A nanobody against the archaeal nickel chaperone HypA

The binder covered a patch of HypA where two helices lie beside loops and short strands, a surface mixing charged and polar side chains with a few hydrophobic ones. All structures and binding effects described here were computed, and none was measured.

Target sequence: MAYRVPTDEILVASIAAAIRDMEMIGSQRQFTDLVRDELHHIDPKYGITEERVRRVAINAGLVRVDVKTRDTGEILDITMCPVCSSRLKQIRGETIYRKVATIAKECPICSFSMRATRLVPVRYTFYNAYPRRPISKRDEQRTL

Starting nanobody: EVQLVESGGGLVQAGGSLRLSCVASGITLSLFATAWYRQPPGNERDWVATIIADNLKYADSVKGRFTVSRDNAKNTLYLQMNSLEPEDTATYYCWDNYHDIWGQGTLVTVSS

Structure prediction before any mutation:
Amino acid sequence: MAYRVPTDEILVASIAAAIRDMEMIGSQRQFTDLVRDELHHIDPKYGITEERVRRVAINAGLVRVDVKTRDTGEILDITMCPVCSSRLKQIRGETIYRKVATIAKECPICSFSMRATRLVPVRYTFYNAYPRRPISKRDEQRTL
Amino acid sequence: EVQLVESGGGLVQAGGSLRLSCVASGITLSLFATAWYRQPPGNERDWVATIIADNLKYADSVKGRFTVSRDNAKNTLYLQMNSLEPEDTATYYCWDNYHDIWGQGTLVTVSS
Repeated sequence: MAYRVPTDEILVASIAAAIRDMEMIGSQRQFTDLVRDELHHIDPKYGITEERVRRVAINAGLVRVDVKTRDTGEILDITMCPVCSSRLKQIRGETIYRKVATIAKECPICSFSMRATRLVPVRYTFYNAYPRRPISKRDEQRTL
Repeated sequence: EVQLVESGGGLVQAGGSLRLSCVASGITLSLFATAWYRQPPGNERDWVATIIADNLKYADSVKGRFTVSRDNAKNTLYLQMNSLEPEDTATYYCWDNYHDIWGQGTLVTVSS
């Protein structure tokens, strides 16, 4: 089945539209469904994945993400961020054996970090990084 | 096709300054995160700085000496490097995070 892939420009605009009046979205599925609805206003043949929505939203600075993880216990050996697929930066330090080694990996884009063992994301919460109306207005509605 | 082309590298004395440029084609730099990395001779590429929209982050080793900026009209990312030290000697790369594309690099050599 052929479906249409949106350009990055269309996708960024559709994500911004999808979150315009929202402070947070508590699941990847809900986020992706909202974005798909916006895309379908342009062309009902547009398809999109949860991974691409997450990567683009983070990379465009449209959201900040809070991630719940599980510790795998496996030695940390990955080079790409499991949250946003960006290359991880290595944090080097001196070990107790006085050798310089990688002691942590941190994502320079979304700030996800891991130390001795590989963590896997199990739940995402997305926060709108650029809300259209002040959050304090909602919190102050009894006085406004 | 996405392409990144770095320029502005060269030989400079310690304490000196250089400005690197990264011209992009095939993408709009303001749309996504971009970064500077550097690779000292015989070593791994090290993160230097990242720009996402209006937010800037720097490696501790370059804070206060290096400044990233972007000219959206020219689709160009800049790295202003001041107070250069011999330890800053490296090939400097710009990086488009979303497409995982690197430029060819520009060599900076800081002599004592």

Numbering runs sequentially along each chain, without an antibody scheme. At the start, the binder's CDR1 loop lay against the target helices, around Asp8 and Asn59. CDR2 faced the target's Ile109 and Ser111, while CDR3 reached from the helices to Arg87. Each variant was made from the working design, the best so far, and compared with it. Changed residues always belong to the binder.

1. Leucine in place of Lys57, with glycine in place of Tyr98, was predicted to make a much poorer binder. In CDR2, Lys57 had hydrogen-bonded to the target's Ser111. In CDR3, Tyr98 had rested on the target's Asp8, Arg55, Val56 and Asn59 and hydrogen-bonded to Arg52. Neither replacement could supply those side-chain bonds, and no reliable pose emerged.

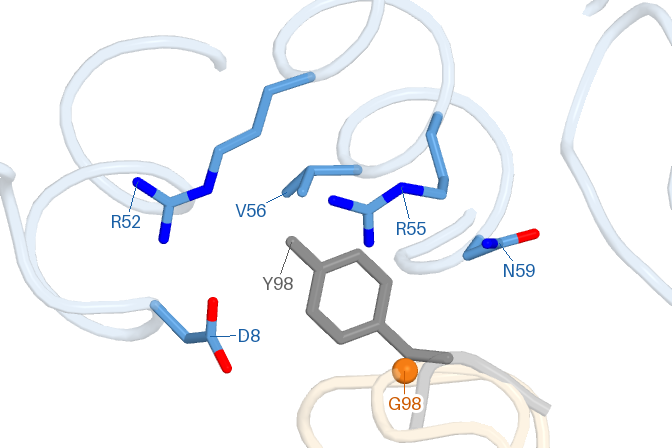
Glycine in place of Tyr98 near Asp8, Arg52, Arg55 and Asn59, with the old side chain gray, the new residue orange and target residues blue. Each close-up shows one of several predicted models, with close polar atoms joined by dashes; the text follows the consensus of the predictions, so the two can differ.

2. Glutamine in place of Phe32, in CDR1, appeared to have little effect on modelled binding. The ring had packed against the target's Asp8, Val12, Val56, Asn59 and Ala60, whereas glutamine hydrogen-bonded to Asp8. Elsewhere, the binder's Thr50 gained a bond to the target's Pro108 backbone and its Glu44 lost one to Gln90. New polar contacts may have offset the lost packing, and phenylalanine stayed.

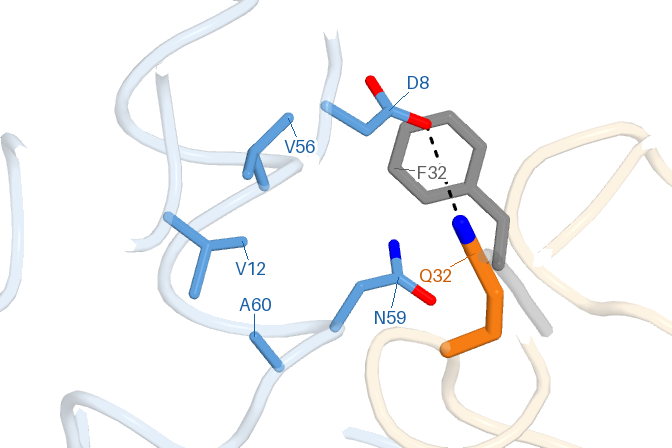
Glutamine in place of Phe32, with target residues Asp8, Val12, Val56, Asn59 and Ala60.

3. Glutamate in place of Ala33 greatly destabilized the predicted complex, leaving no trustworthy pose. This CDR1 alanine had touched the target's Ile109 and formed a backbone-to-backbone hydrogen bond with Asn59. Such a close approach probably left little room for a long, charged side chain.

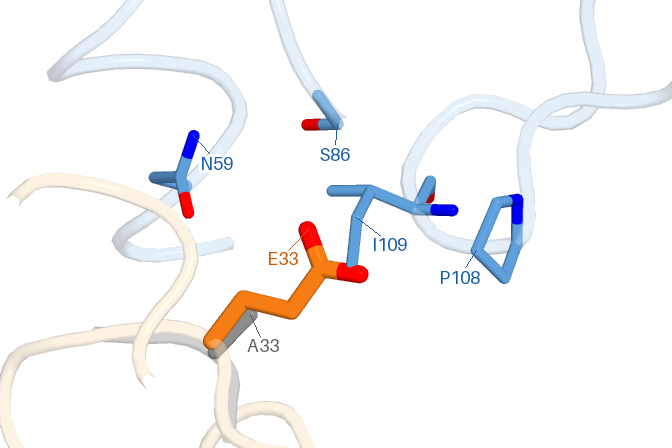
Glutamate in place of Ala33, laid onto the earlier pose beside target residues Asn59, Pro108 and Ile109.

4. Isoleucine in place of Leu31, in CDR1, was predicted to be roughly neutral for binding. Leucine had contacted the target's Asp8, Glu9 and Val12, while its isomer kept only Glu9. That exact fit seemed dispensable, but the working design retained leucine.

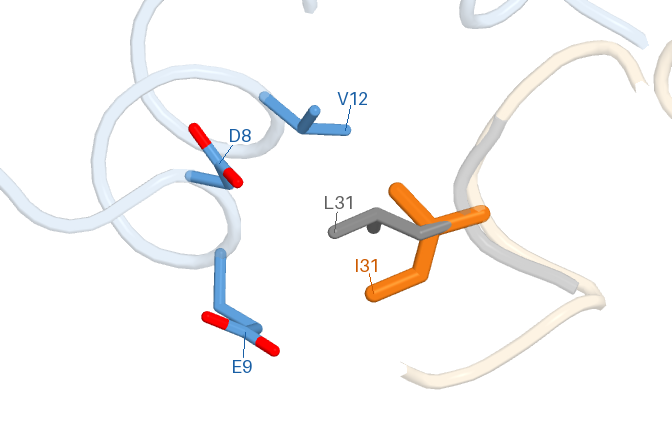
Isoleucine in place of Leu31, with target residues Asp8, Glu9 and Val12.

5. With alanine in place of Leu31 and asparagine in place of Lys57, the expected affinity was lower. Both changes shortened a contacting side chain, one facing the target's Asp8 helix and the other its Ser111. The pose became uncertain, and the two effects could not be separated.

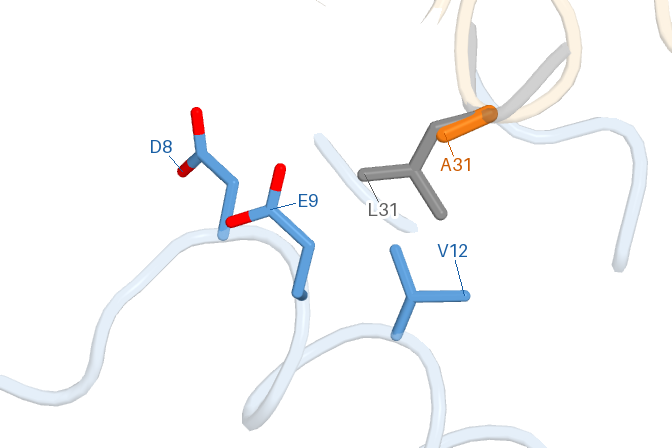
Alanine in place of Leu31, with target residues Asp8, Glu9 and Val12.

6. Leucine in place of Lys57, this time alone, was predicted to give a poorer binder, without a dependable pose. A hydrocarbon side chain cannot replace lysine's hydrogen bond to the target's Ser111. The loss was smaller than in variant 1, suggesting that glycine at position 98 had added damage there.

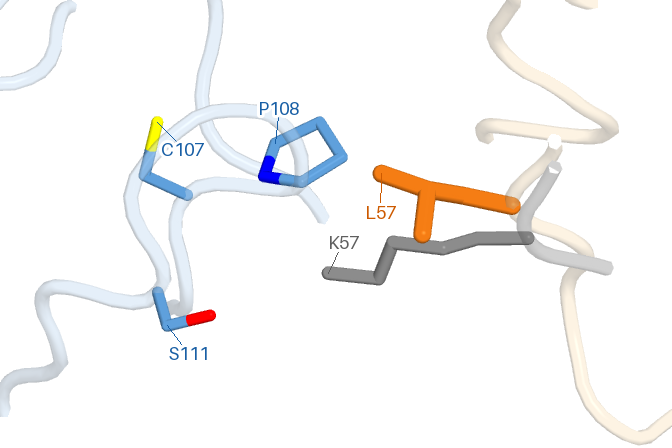
Leucine in place of Lys57, with target residues Cys107, Pro108 and Ser111.

7. Proline in place of Thr50, with glutamine in place of Asn97, appeared to impair modelled binding severely. Thr50, in CDR2, had only grazed the target's Pro108 and Ile109. Asn97, in CDR3, had hydrogen-bonded to the target's Asn59 and Ser86 and touched Ile109. No clear pose remained. Proline might have distorted the backbone, or the longer amide might have crowded the site.

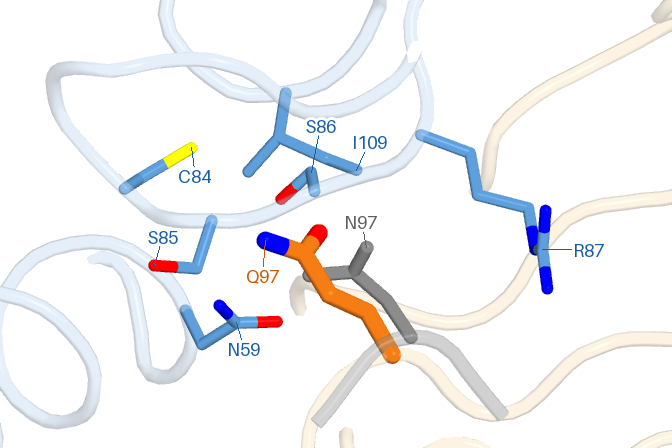
Glutamine in place of Asn97, laid onto the earlier pose beside target residues Asn59, Ser86 and Ile109.

8. Tyrosine in place of Asn97 strongly destabilized the computed complex, which could not be placed with confidence. Asparagine had fitted among the target's Asn59, Ser86 and Ile109, a space probably too narrow for an aromatic ring.

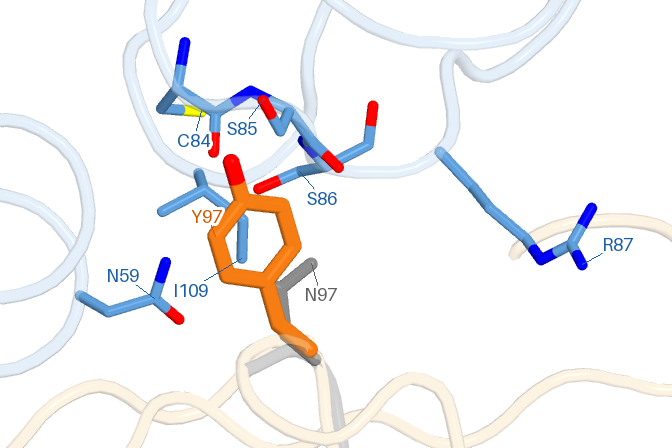
Tyrosine in place of Asn97, laid onto the earlier pose beside target residues Asn59, Ser86 and Ile109.

9. Glycine in place of Phe32 was predicted to be highly detrimental to binding, and the pose was unresolved. Glutamine had traded the ring's packing for a bond to the target's Asp8. Glycine offered neither, and may also have loosened CDR1.

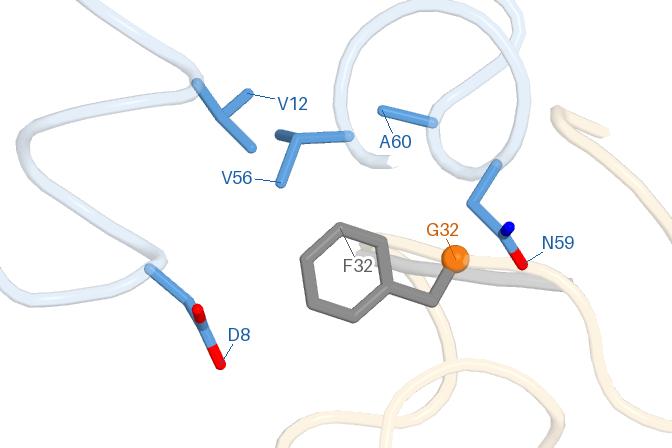
Glycine in place of Phe32, laid onto the earlier pose beside target residues Asp8, Val12 and Val56.

10. With phenylalanine in place of Thr50, the predicted affinity was far lower and no convincing pose was found. Threonine's light contact with the target's Pro108 and Ile109 apparently did not mean there was room for a ring.

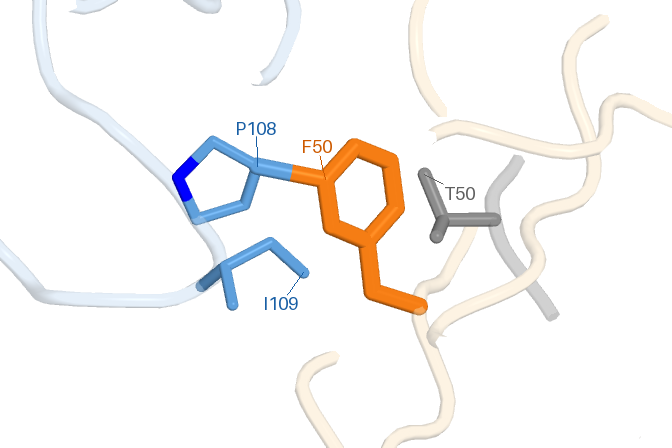
Phenylalanine in place of Thr50, with target residues Pro108 and Ile109.

11. Valine in place of Thr50 was predicted to make a better binder, and this became the working design. Valine brushed the target's Pro108 and Ile109 just as threonine had, so the contacts did not explain the gain. Exchanging a hydroxyl for a methyl preserves the shape and plausibly suited these nonpolar neighbours.

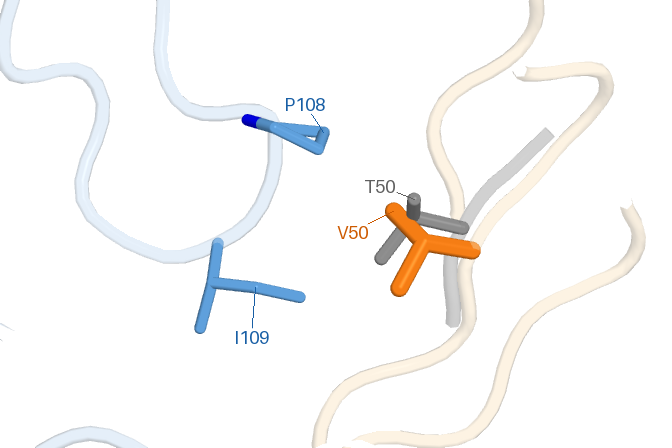
Valine in place of Thr50, with target residues Pro108 and Ile109.

12. Alanine in place of Asn97 appeared to improve modelled binding greatly and was carried forward. It gave up the hydrogen bonds to the target's Asn59 and Ser86 but still touched Ile109, and the binder's Trp95 newly packed against Pro108 and Ile109. The binder's Tyr98 lost its bond to Arg52, and its Trp102 left Arg87. The smaller residue probably let CDR3 settle against the hydrophobic loop, which shows that a hydrogen bond need not be worth keeping.

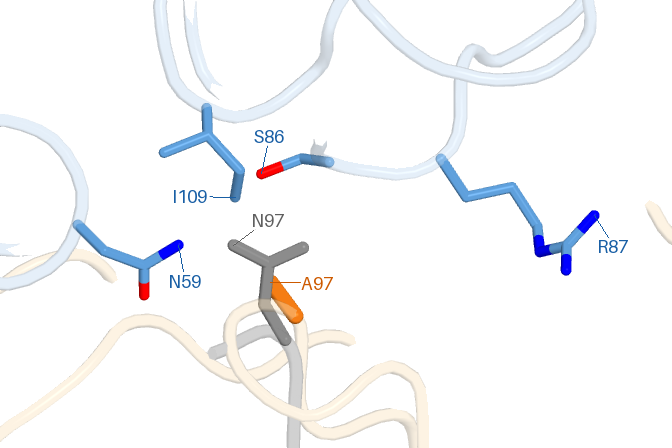
Alanine in place of Asn97, with target residues Asn59, Ser86, Arg87 and Ile109.

13. Methionine in place of Phe32, with phenylalanine in place of Val50, badly destabilized the predicted complex and left its pose in doubt. One change removed the ring from the target helices, and the other put a ring beside Pro108 and Ile109. The latter had been costly alone in variant 10, so methionine could not be judged.

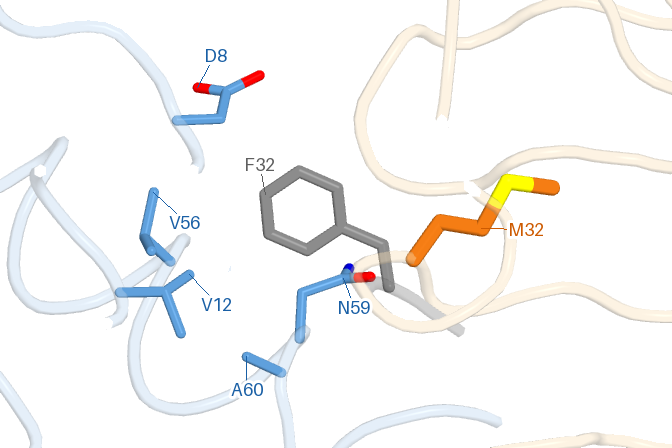
Methionine in place of Phe32, laid onto the earlier pose beside target residues Asp8, Val12 and Val56.

14. Isoleucine in place of Phe32, with threonine in place of Ile52, was predicted to be very detrimental to binding. No reliable pose emerged. Ile52, in CDR2, had leaned on the target's Ile109, and threonine is smaller and more polar. Weaker packing there or against the helices could have been responsible.

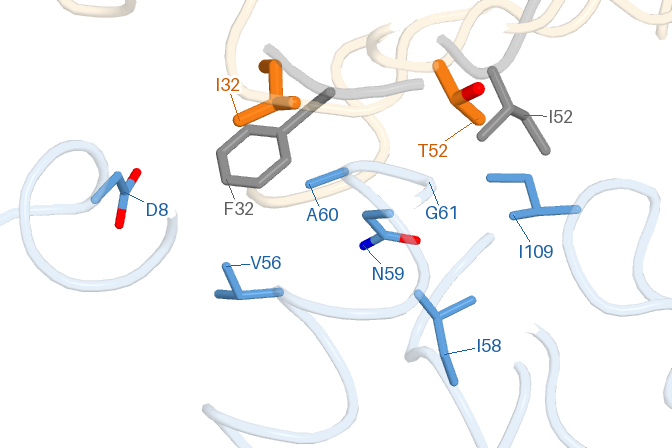
Isoleucine in place of Phe32 and threonine in place of Ile52, with target residues Asp8, Val56, Asn59 and Ile109.

15. With glutamate in place of Asp100, in CDR3, the computed affinity was much lower. Aspartate had formed a salt bridge with the target's Arg87, but the longer acid paired with Arg55 instead. The binder's Tyr98 regained its bond to Arg52, while its Trp95 lost contact with Pro108 and Ile109, and its Ala97 with Ile109. One extra methylene seemingly drew CDR3 off the hydrophobic loop.

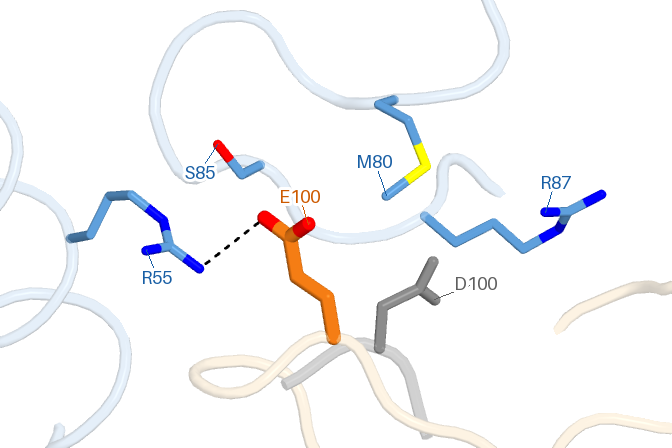
Glutamate in place of Asp100, with target residues Arg55 and Arg87.

16. Glycine in place of Leu31 was predicted to give a far poorer binder, with no credible pose. Unlike isoleucine, glycine left no side chain against the target's Asp8 helix, and its flexibility may have unsettled CDR1.

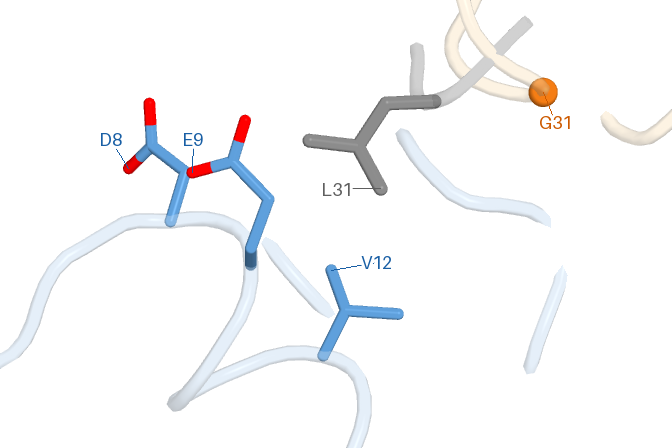
Glycine in place of Leu31, laid onto the earlier pose beside target residues Asp8, Glu9 and Val12.

17. Methionine in place of Val50 appeared to impair modelled binding sharply. It packed more fully against the target's Pro108 and Ile109, but the binder's Ile52 moved from Ile109 to Gly61, and its Tyr98 gained contact with Asp8. The extra bulk probably displaced a useful neighbour.

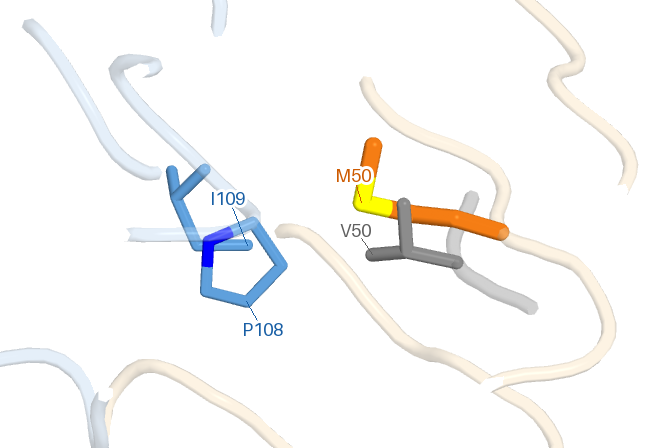
Methionine in place of Val50, with target residues Pro108 and Ile109.

18. Leucine in place of both Thr28 and Tyr98 stabilized the predicted complex, and the pair was kept. Position 28, in CDR1, only skimmed the target's Glu9 before and after. Leu98 preserved the backbone hydrogen bond to the target's Arg55 and the packing on Arg55 and Asn59, exchanging Val56 for Asp8. The binder's His99 gained a hydrogen bond to Asp8. In CDR1, Phe32 shifted from Val56 to Glu9, Ala33 packed against Asn59, and Leu31 lost Glu9 and Val12. The binder may have sat more comfortably on the helices, but neither change could be credited alone.

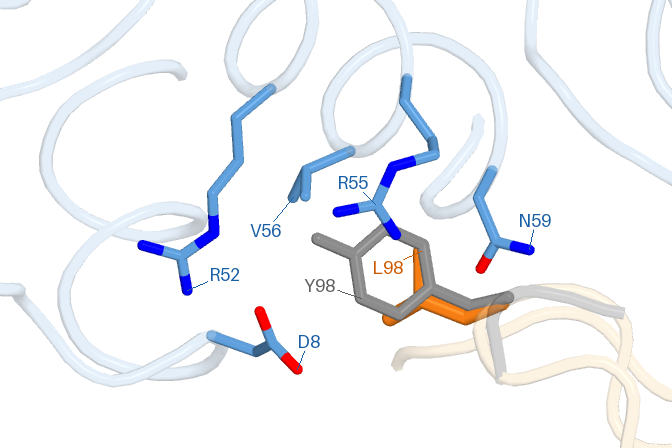
Leucine in place of Tyr98, with target residues Asp8, Arg52, Arg55, Val56 and Asn59.

That variant was the best overall, carrying Leu28, Val50, Ala97 and Leu98. It was predicted to bind far better than the starting nanobody, with a confidently modelled interface.

Final design: EVQLVESGGGLVQAGGSLRLSCVASGILLSLFATAWYRQPPGNERDWVAVIIADNLKYADSVKGRFTVSRDNAKNTLYLQMNSLEPEDTATYYCWDALHDIWGQGTLVTVSS

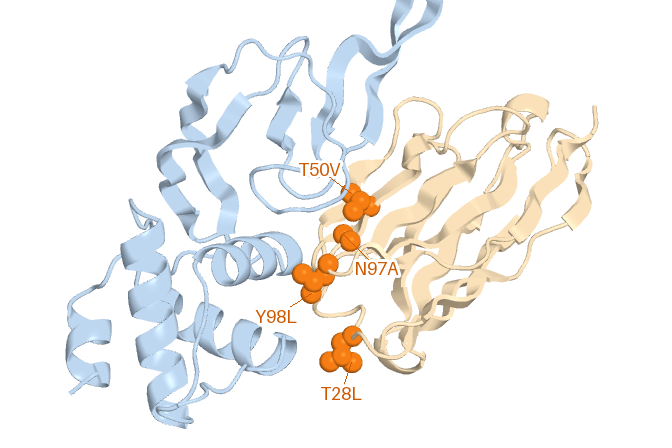
The whole final complex, with the target pale blue, the binder pale orange and side chains that differ from the start as orange spheres.

Around the target's Pro108 and Ile109, the predictions favored close hydrophobic packing by the binder's Trp95 and Ile52, with small residues beside them: alanine at 33 and 97 and valine at 50. Along the target helices, they favored a substantial side chain at binder position 32 (phenylalanine, or glutamine about equally), leucine or isoleucine at 31, and leucine at 98, though that was tested only alongside Leu28.

The polar anchors in the favored model joined the binder's Asp100 to the target's Arg87, Lys57 to Ser111, His99 to Asp8 and Glu44 to Gln90, with backbone hydrogen bonds from positions 33 and 98 to Asn59 and Arg55. The predictions argued against glycine at 31 or 32, glutamate at 33, bulk at 50 or 97, leucine at 57, and a longer acid at 100.